The target is the PTS glucose transporter subunit IIA from Actinomycetes, or possibly one domain of it.

Target sequence: MSIEIACPVSGEVTDLSSVSDPVFAQGIVGPGTAIYPARGGTVVRALAPLGGRVVTMHPHAFVVESPDGVRVLVHLGIDTVKLRGEGFTPLVSVGDEVRVGDILIRWDITAARDAELDLVVPVIVLDIGDREVTPLVWPGTPALEGGPLLRLS

Starting binder sequence: MSEEERRRRQRRRAFEELYDVYAEIRRRGEEVSRERMAEAVRELLAKYGSGDPDLRVALLFFKEELLEEAEQ

Co-folded model of the target and the binder:
Amino acid sequence: MSIEIACPVSGEVTDLSSVSDPVFAQGIVGPGTAIYPARGGTVVRALAPLGGRVVTMHPHAFVVESPDGVRVLVHLGIDTVKLRGEGFTPLVSVGDEVRVGDILIRWDITAARDAELDLVVPVIVLDIGDREVTPLVWPGTPALEGGPLLRLS
Amino acid sequence: MSEEERRRRQRRRAFEELYDVYAEIRRRGEEVSRERMAEAVRELLAKYGSGDPDLRVALLFFKEELLEEAEQ
């Protein structure tokens, strides 16, 4: 009945509406949350937020689709497309089957930080229809990679 | 025409229209802003998004490419 979406990066959850790009902040892409990565080092791991198939893969973003047809977009930073892949190491390809917690992208944030880009990570549930996305971690609190983040019901 | 061909045609039209918005802003010598491009994406999703579950993501990434190009 309900589907739980796991946290793809460790960090501090913030309101999606506060993200600097209106395409995310205004819900144009879809509902969800956002995470500022924890600042313990320069490498961030981005994990599969649910089990399924990788249907979109870019150096800075991916979409996983569950067997139930639920799609989740994870977008690493804002304007990070302008890095043209620098710092990002994709570990999977479109068509690959993944399980919750599999590492999909390894992200060395040095280039993004040097370019002064916003490191926030939107996590968006796509095409929810009549269903509802509910936070399992409130804005302003930490979330751990692999732990609960959102519920689709 | 197959359902897949219909989606591809509508997707191409959506891409063309987003590019037209971008090109017109550039032609006027105006700044291509995140706000203007996000608004265009919203309008195109309202127009073409029904029945195409991939269009939302496709337009997101095309918008990113156009914004990145505007800064070069």
């Amino acid at each position: 009945m309900s589907i739980e979406i796991a946290c793809p990066v460790s960090g501090e959850v913030t309101d999606l509406s506060s993200v600097s790009d209106p395409v995310f902040a205004q819900g144009i892409v879809g509902p969800g949350t956002a995470i500022y990565p924890a600042r313990g080092g320069t490498v961030v791991r981005a994990l599969a937020p649910l089990g399924g198939r990788v249907v979109t893969m870019h150096p800075h973003a991916f979409v996983v689709e569950s067997p139930d047809g639920v799609r989740v977009l994870v977008h690493l930073g804002i304007d990070t497309v302008k890095l043209r892949g620098e710092g990002f190491t994709p570990l999977v390809s479109v068509g690959d089957e993944v399980r919750v917690g599999d590492i999909l992208i390894r992200w060395d944030i040095t280039a993004a930080r040097d370019a002064e880009l916003d490191l926030v990570v939107p996590v968006i549930v796509l095409d929810i229809g009549d269903r509802e996305v509910t936070p399992l971690v409130w804005p302003g609190t930490p979330a751990l990679e692999g732990g609960p983040l959102l519920r689709l019901s | 025409m197959s359902e897949e061909e219909r989606r591809r045609r509508q997707r191409r039209r959506a891409f063309e229209e987003l590019y037209d918005v971008y090109a017109e802003i550039r032609r006027r010598g105006e700044e291509v802003s995140r706000e203007r491009m996000a608004e265009a994406v919203r309008e195109l999703l309202a127009k073409y998004g029904s029945g195409d579950p991939d269009l939302r993501v496709a337009l997101l990434f095309f918008k990113e490419e156009l914004l990145e190009e505007a800064e070069q």

All structures and binding outcomes described here are computed rather than measured.

The first variant carries K63Q in binder helix 3 and is predicted to be neutral. K63 forms a salt bridge with target D21 and rests against target V23, whereas glutamine loses the bridge and only grazes V23. Binder R34 gives up its hydrogen bonds to target S20 and pairs with D21, which may compensate. The starting sequence remains the working design.

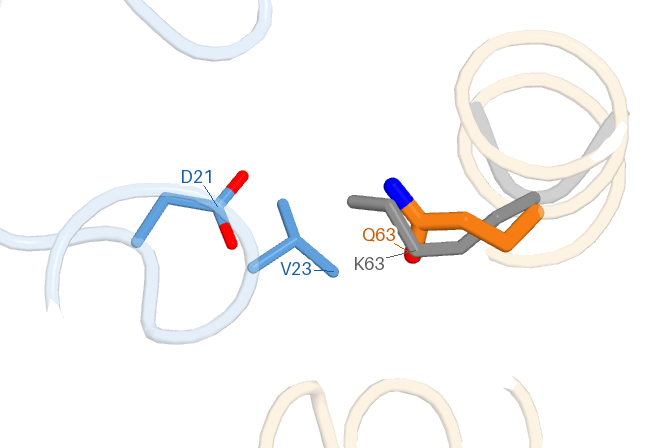
K63Q beside target D21 and V23, with the old side chain in gray, the new one in orange and target residues in blue. The close-ups each come from a single predicted structure, whose polar contacts are dashed; only those that persist from model to model count as bonds in the text.

With L60N and F61Y, both in helix 3, predicted affinity decreases sharply. In the working design, L60 lies against target V23, F24 and V29, and F61 against target H58, H60 and A61. The variant cannot be placed on the target with confidence, so its contacts are unknown. Burying a polar amide or an added hydroxyl could be costly here, but the two effects cannot be separated. Neither mutation is kept.

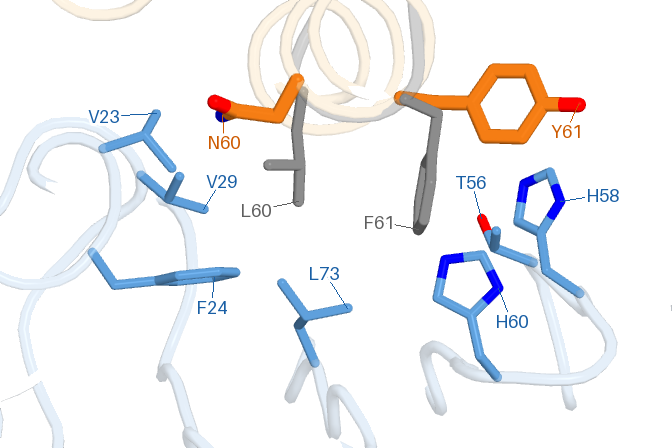
L60N and F61Y laid onto the earlier design's pose, with target V23, F24, V29, H58 and H60.

R34G, in helix 2, is predicted to be deleterious. The arginine hydrogen-bonds to target S20, lies along D21 and P22, and forms a salt bridge with D79. Glycine makes no stable contact, which probably leaves this acidic patch short of a partner, and it may also loosen the helix. The working design retains R34.

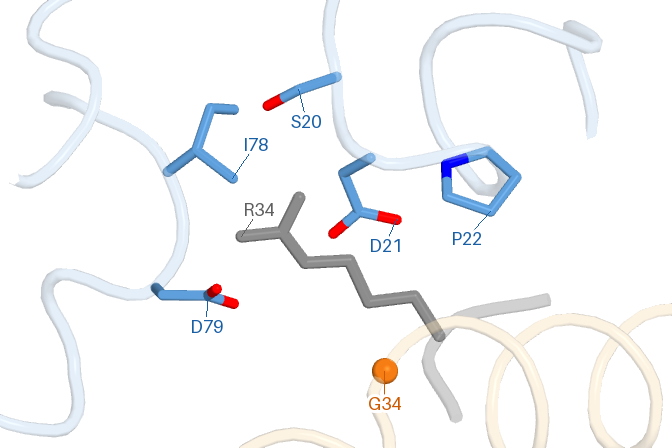
R34G with target S20, D21, P22 and D79.

The variant combining A38Y and V41T in helix 2 ranks much worse and is discarded. Tyrosine touches the same target residues as alanine, P22 and V23, while threonine loses the valine's faint contact with target I28. Binder R34, E35 and L60 each lose a contact, although L45 and P53 gain some. A large ring may crowd a space suited to alanine, but the threonine could also contribute.

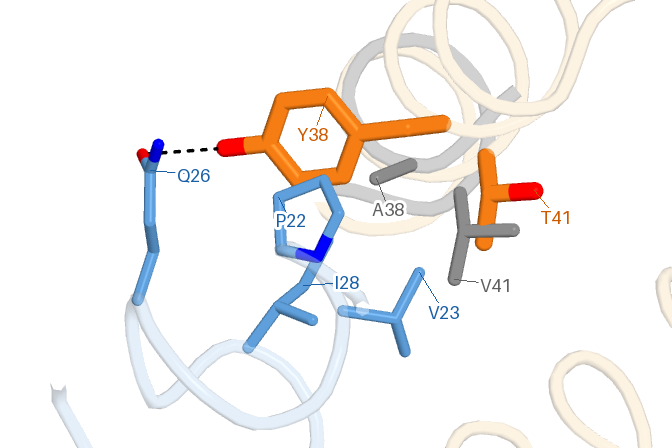
A38Y and V41T with target P22, V23, Q26 and I28.

Pairing R34V in helix 2 with E64G in helix 3 is predicted to diminish binding greatly. Of the arginine's interactions, valine preserves only the packing on target D21. E64 hydrogen-bonds to target H60 and H75 and touches V81, whereas glycine retains just a trace of the V81 contact. Two sets of polar interactions disappear together, so their shares in the loss are unknown. The pair is rejected.

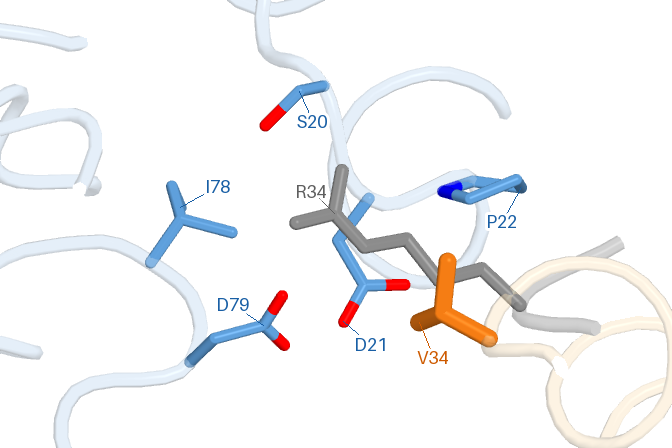
R34V with target S20, D21, P22 and D79.

K63V, in helix 3, ranks worse than the working design and is dropped. Valine loses the lysine's contacts with target D21 and V23, and binder R34 again shifts to D21. Because K63Q gives up the same salt bridge without penalty, charge alone does not explain the result. A short, branched side chain may fail to reach V23 and suit the helix less well than lysine or glutamine.

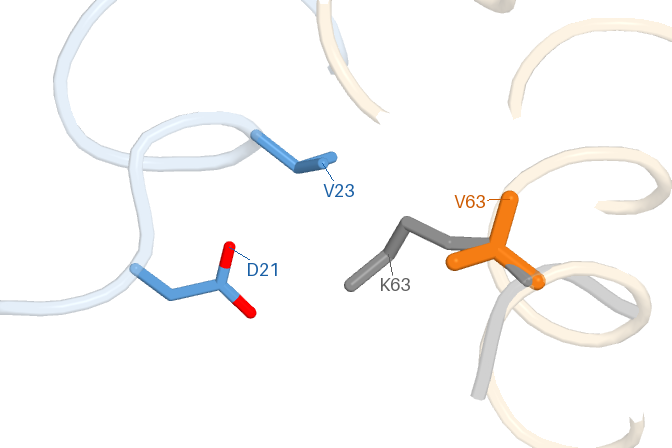
K63V with target D21 and V23.

R34H in helix 2, together with R56K in helix 3, is predicted to boost binding. Histidine trades the arginine's hydrogen bonds to target S20 and salt bridge to D79 for hydrogen bonds to both D21 and D79. Lysine preserves the packing on target V29 and the salt bridge with D127, but loses a hydrogen bond to the I28 backbone. A compact ring linking two aspartates is a plausible advantage, although neither mutation is tested alone. This variant becomes the working design.

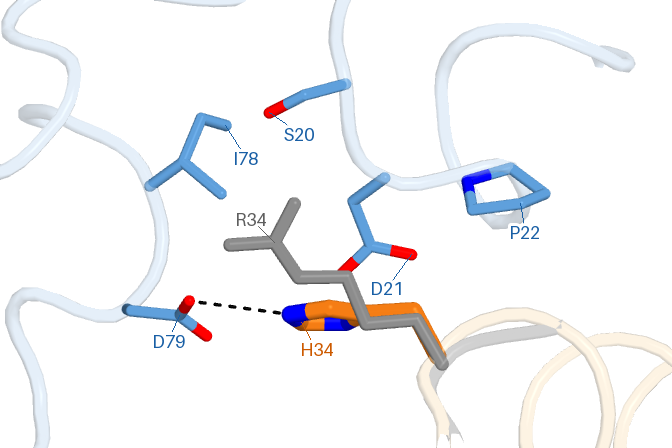
R34H with target S20, D21, P22 and D79.

Predicted affinity decreases steeply with K56M and F61S, both in helix 3. Methionine exchanges the salt bridge with target D127 for nonpolar contacts with L73 and L126, while still touching V29. Serine leaves target H58 and A61, where the phenyl ring sat, and touches V81 instead. The whole binder shifts, and H34 loses its hydrogen bond to target D79. Removing the ring may unseat the helix, though the methionine could share responsibility. Both mutations are set aside.

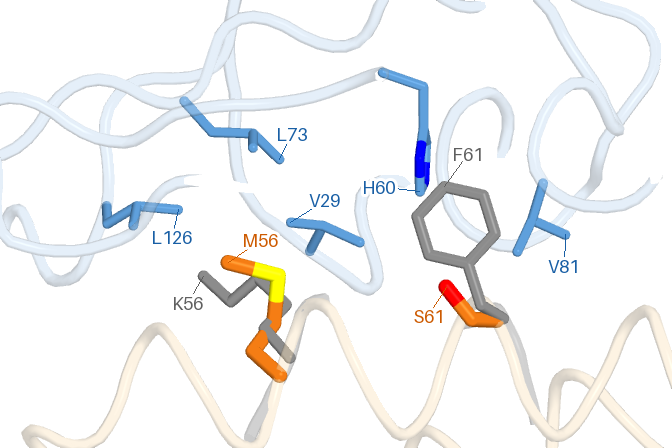
K56M and F61S, with the old binder laid onto the new pose, beside target V29, H60, L73, V81 and L126.

E64V, in helix 3, is predicted to be strongly deleterious. Valine still touches target V81 but cannot reproduce the glutamate's hydrogen bonds to H60 and H75, and binder V57 loses contact with target L126. As a single mutation, it shows that position 64 matters in its own right, most likely because the two histidines need a polar partner. E64 stays.

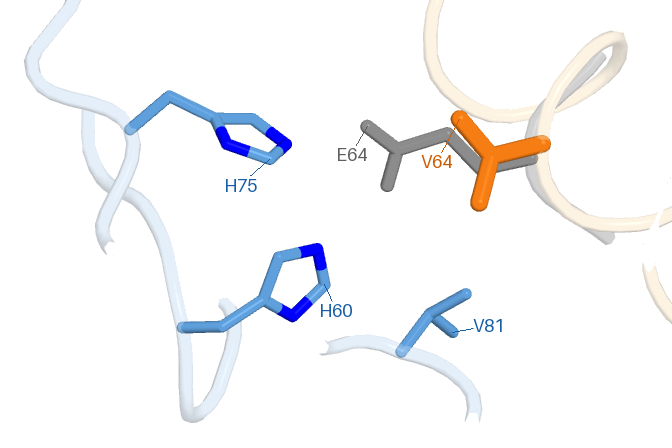
E64V with target H60, H75 and V81.

Combining R42H in helix 2 with E71D in helix 3 leaves predicted affinity essentially unchanged. Histidine still lies against target I28 but lacks the arginine's hydrogen bond to Q26. Aspartate, though shorter than glutamate, maintains the salt bridge with target K82. The Q26 bond therefore seems dispensable in this combination, and the working design is left as it is.

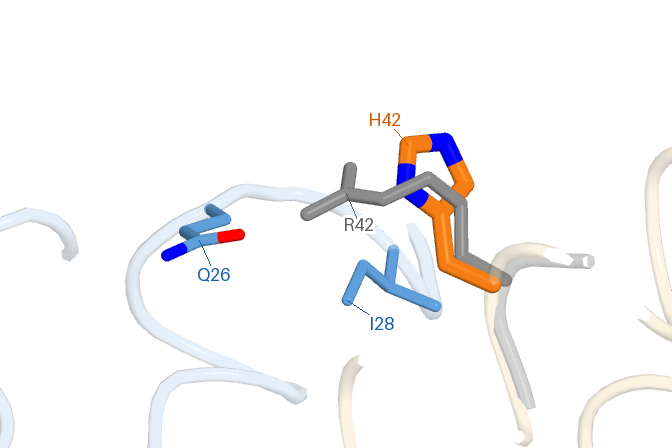
R42H with target Q26 and I28.

A variant with H34W in helix 2 and E64D in helix 3 ranks considerably worse. Tryptophan spreads over target S20, D21, I78 and D79 but makes neither of the histidine's hydrogen bonds. Aspartate keeps the bond to target H75, loses that to H60, and brings its negative charge near target D21. Lost hydrogen bonds and repulsion probably outweigh the broader packing. Neither mutation is carried forward.

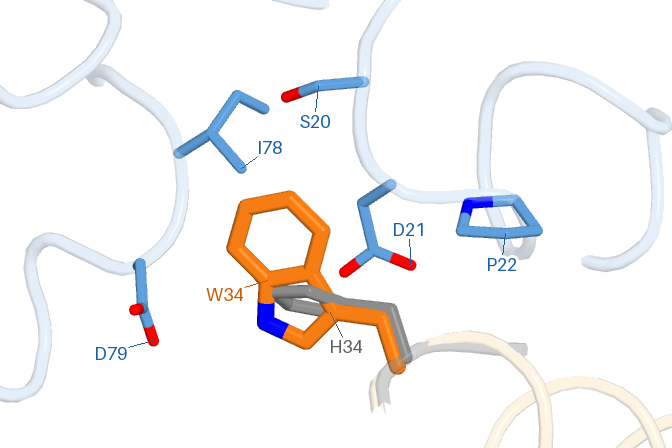
H34W with target S20, D21, P22, I78 and D79.

K56H, in helix 3, is predicted to have no appreciable effect. The lysine's salt bridge with target D127 and packing on V29 give way to a hydrogen bond with the V29 backbone, while binder V41, L60 and F61 pick up nearby contacts. The salt bridge thus appears replaceable by other interactions. With no clear gain, K56 is retained.

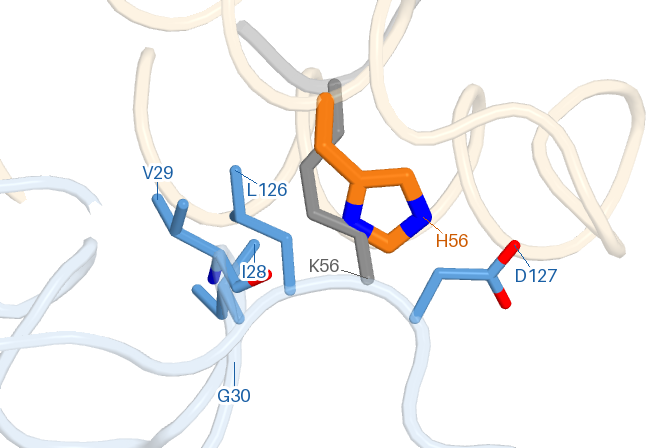
K56H with target I28, V29 and D127.

E68F, in helix 3, is predicted to be beneficial. In the working design, E68 touches target V81 and forms a salt bridge with R84. Phenylalanine instead lies against target K82 and R84, whose long side chains offer a ring nonpolar surface and possibly cation–π interactions. Binder E65 takes over the salt bridge with R84, so the variant seems to add aromatic packing without sacrificing the charge pair. F68 joins H34 and K56 in the working design.

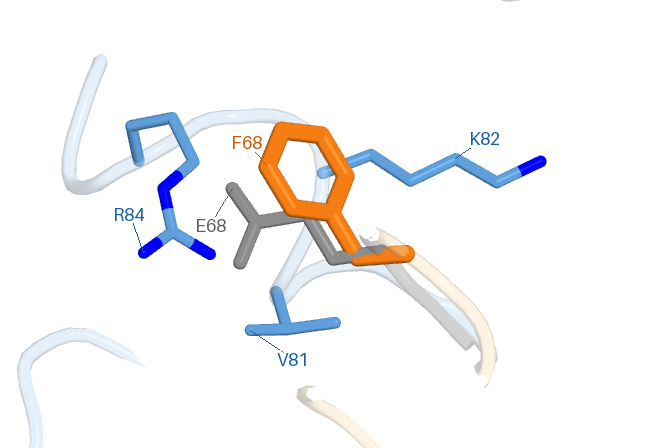
E68F with target V81, K82 and R84.

With R42I in helix 2, predicted affinity decreases. Isoleucine keeps the contact with target I28 and loses the hydrogen bond to Q26, just as histidine does in the neutral R42H and E71D variant, so that bond is an insufficient explanation. Here binder A38 and L60 also lose contact with target V23, suggesting that the branched, nonpolar residue may disturb neighboring packing. R42 is kept.

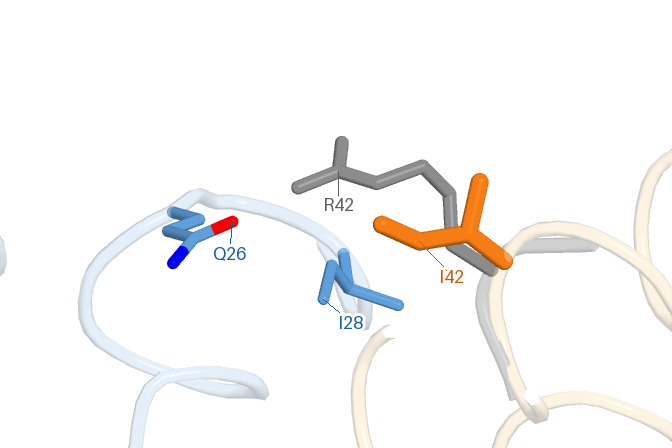
R42I with target Q26 and I28.

D20E and R26K, in binder helix 1, are together predicted to be neutral. Neither position makes a lasting contact with the target before or after mutation, and both keep their charge, consistent with an undisturbed interface. They are not adopted.

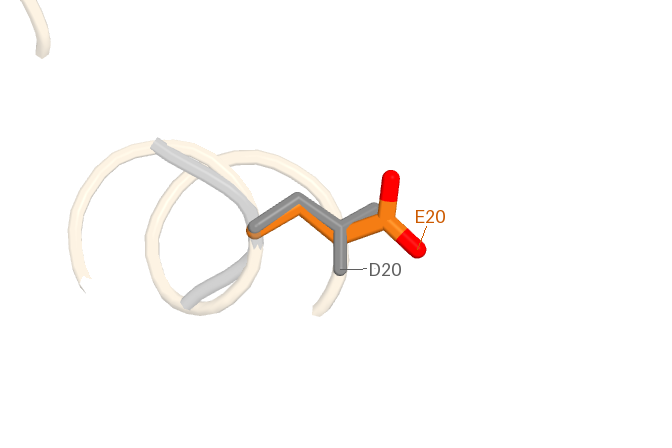
Binder mutation D20E, with no target residue close enough to be drawn.

The variant carrying E4A and R13L, also in helix 1, ranks about level with the working design, which is retained. Two charged side chains become nonpolar, but neither position engages the target in either form, which probably explains the indifference.

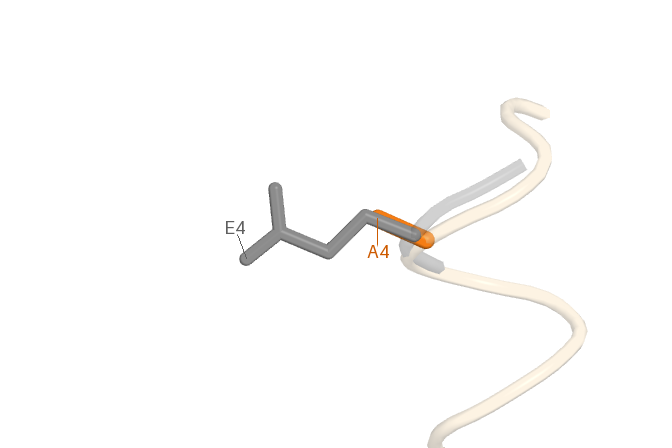
Binder mutation E4A, with no target residue close enough to be drawn.

E64D and E65H, adjacent in helix 3, are predicted to diminish binding. Aspartate loses the hydrogen bonds to target H60 and H75 and sits near the like charges of target D21 and D79. Histidine abandons the salt bridge between binder E65 and target R84 and finds no stable partner. Either loss could contribute, although the result agrees with the other substitutions at position 64. The pair is not kept.

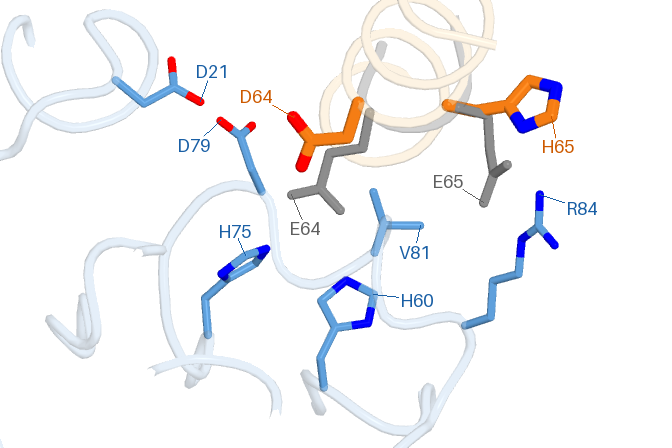
E64D and E65H with target D21, H60, H75, D79 and R84.

The best design overall therefore carries R34H, R56K and E68F. It ranks better than the starting binder, and its interface is predicted with confidence.

Final binder sequence: MSEEERRRRQRRRAFEELYDVYAEIRRRGEEVSHERMAEAVRELLAKYGSGDPDLKVALLFFKEELLFEAEQ

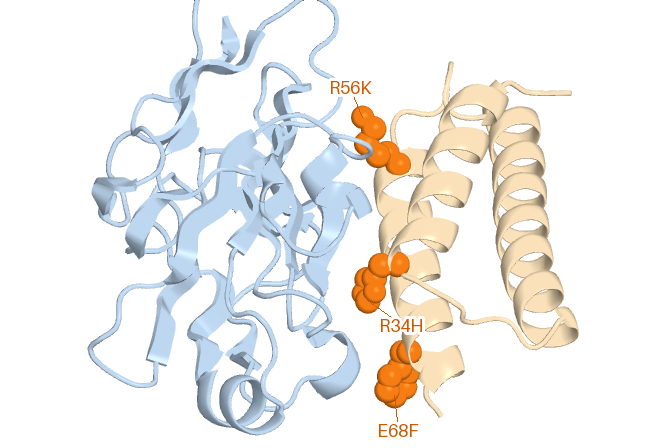
The final complex, with the target in pale blue, the binder in pale orange and the side chains that differ from the start as orange spheres.

For this target, the predictions favor a binder whose helix 3 combines nonpolar packing with well-placed polar groups. The clearest preference is glutamate at binder position 64, long enough to reach target H60 and H75. Every variant with glycine, valine or aspartate there ranks worse. Binder L60 covers target V23 and F24, and F61 lies among target H58, H60, A61 and H75. Both seem best kept hydrophobic, although they are tested only in double mutations. An aromatic ring is favored at position 68 against target K82 and R84, flanked by acidic residues at 65 and 71 that pair with those charges.

On helix 2, the predictions favor a hydrogen-bond donor at position 34 facing target D21 and D79, with histidine, alongside K56, ranking best. A small residue at 38 appears to suit target P22 and V23. Other binder positions allow more choice: 42 accepts arginine or histidine, 56 arginine, lysine or histidine, and 63 lysine or glutamine, while the tested sites in helix 1 matter little. The changes to avoid are branched nonpolar residues at 42, 63 and 64, removal of the side chain at 34 and, more tentatively, polar substitutions at 60 and 61, bulky rings at 34 and 38, and any negative charge brought close to target D21 and D79.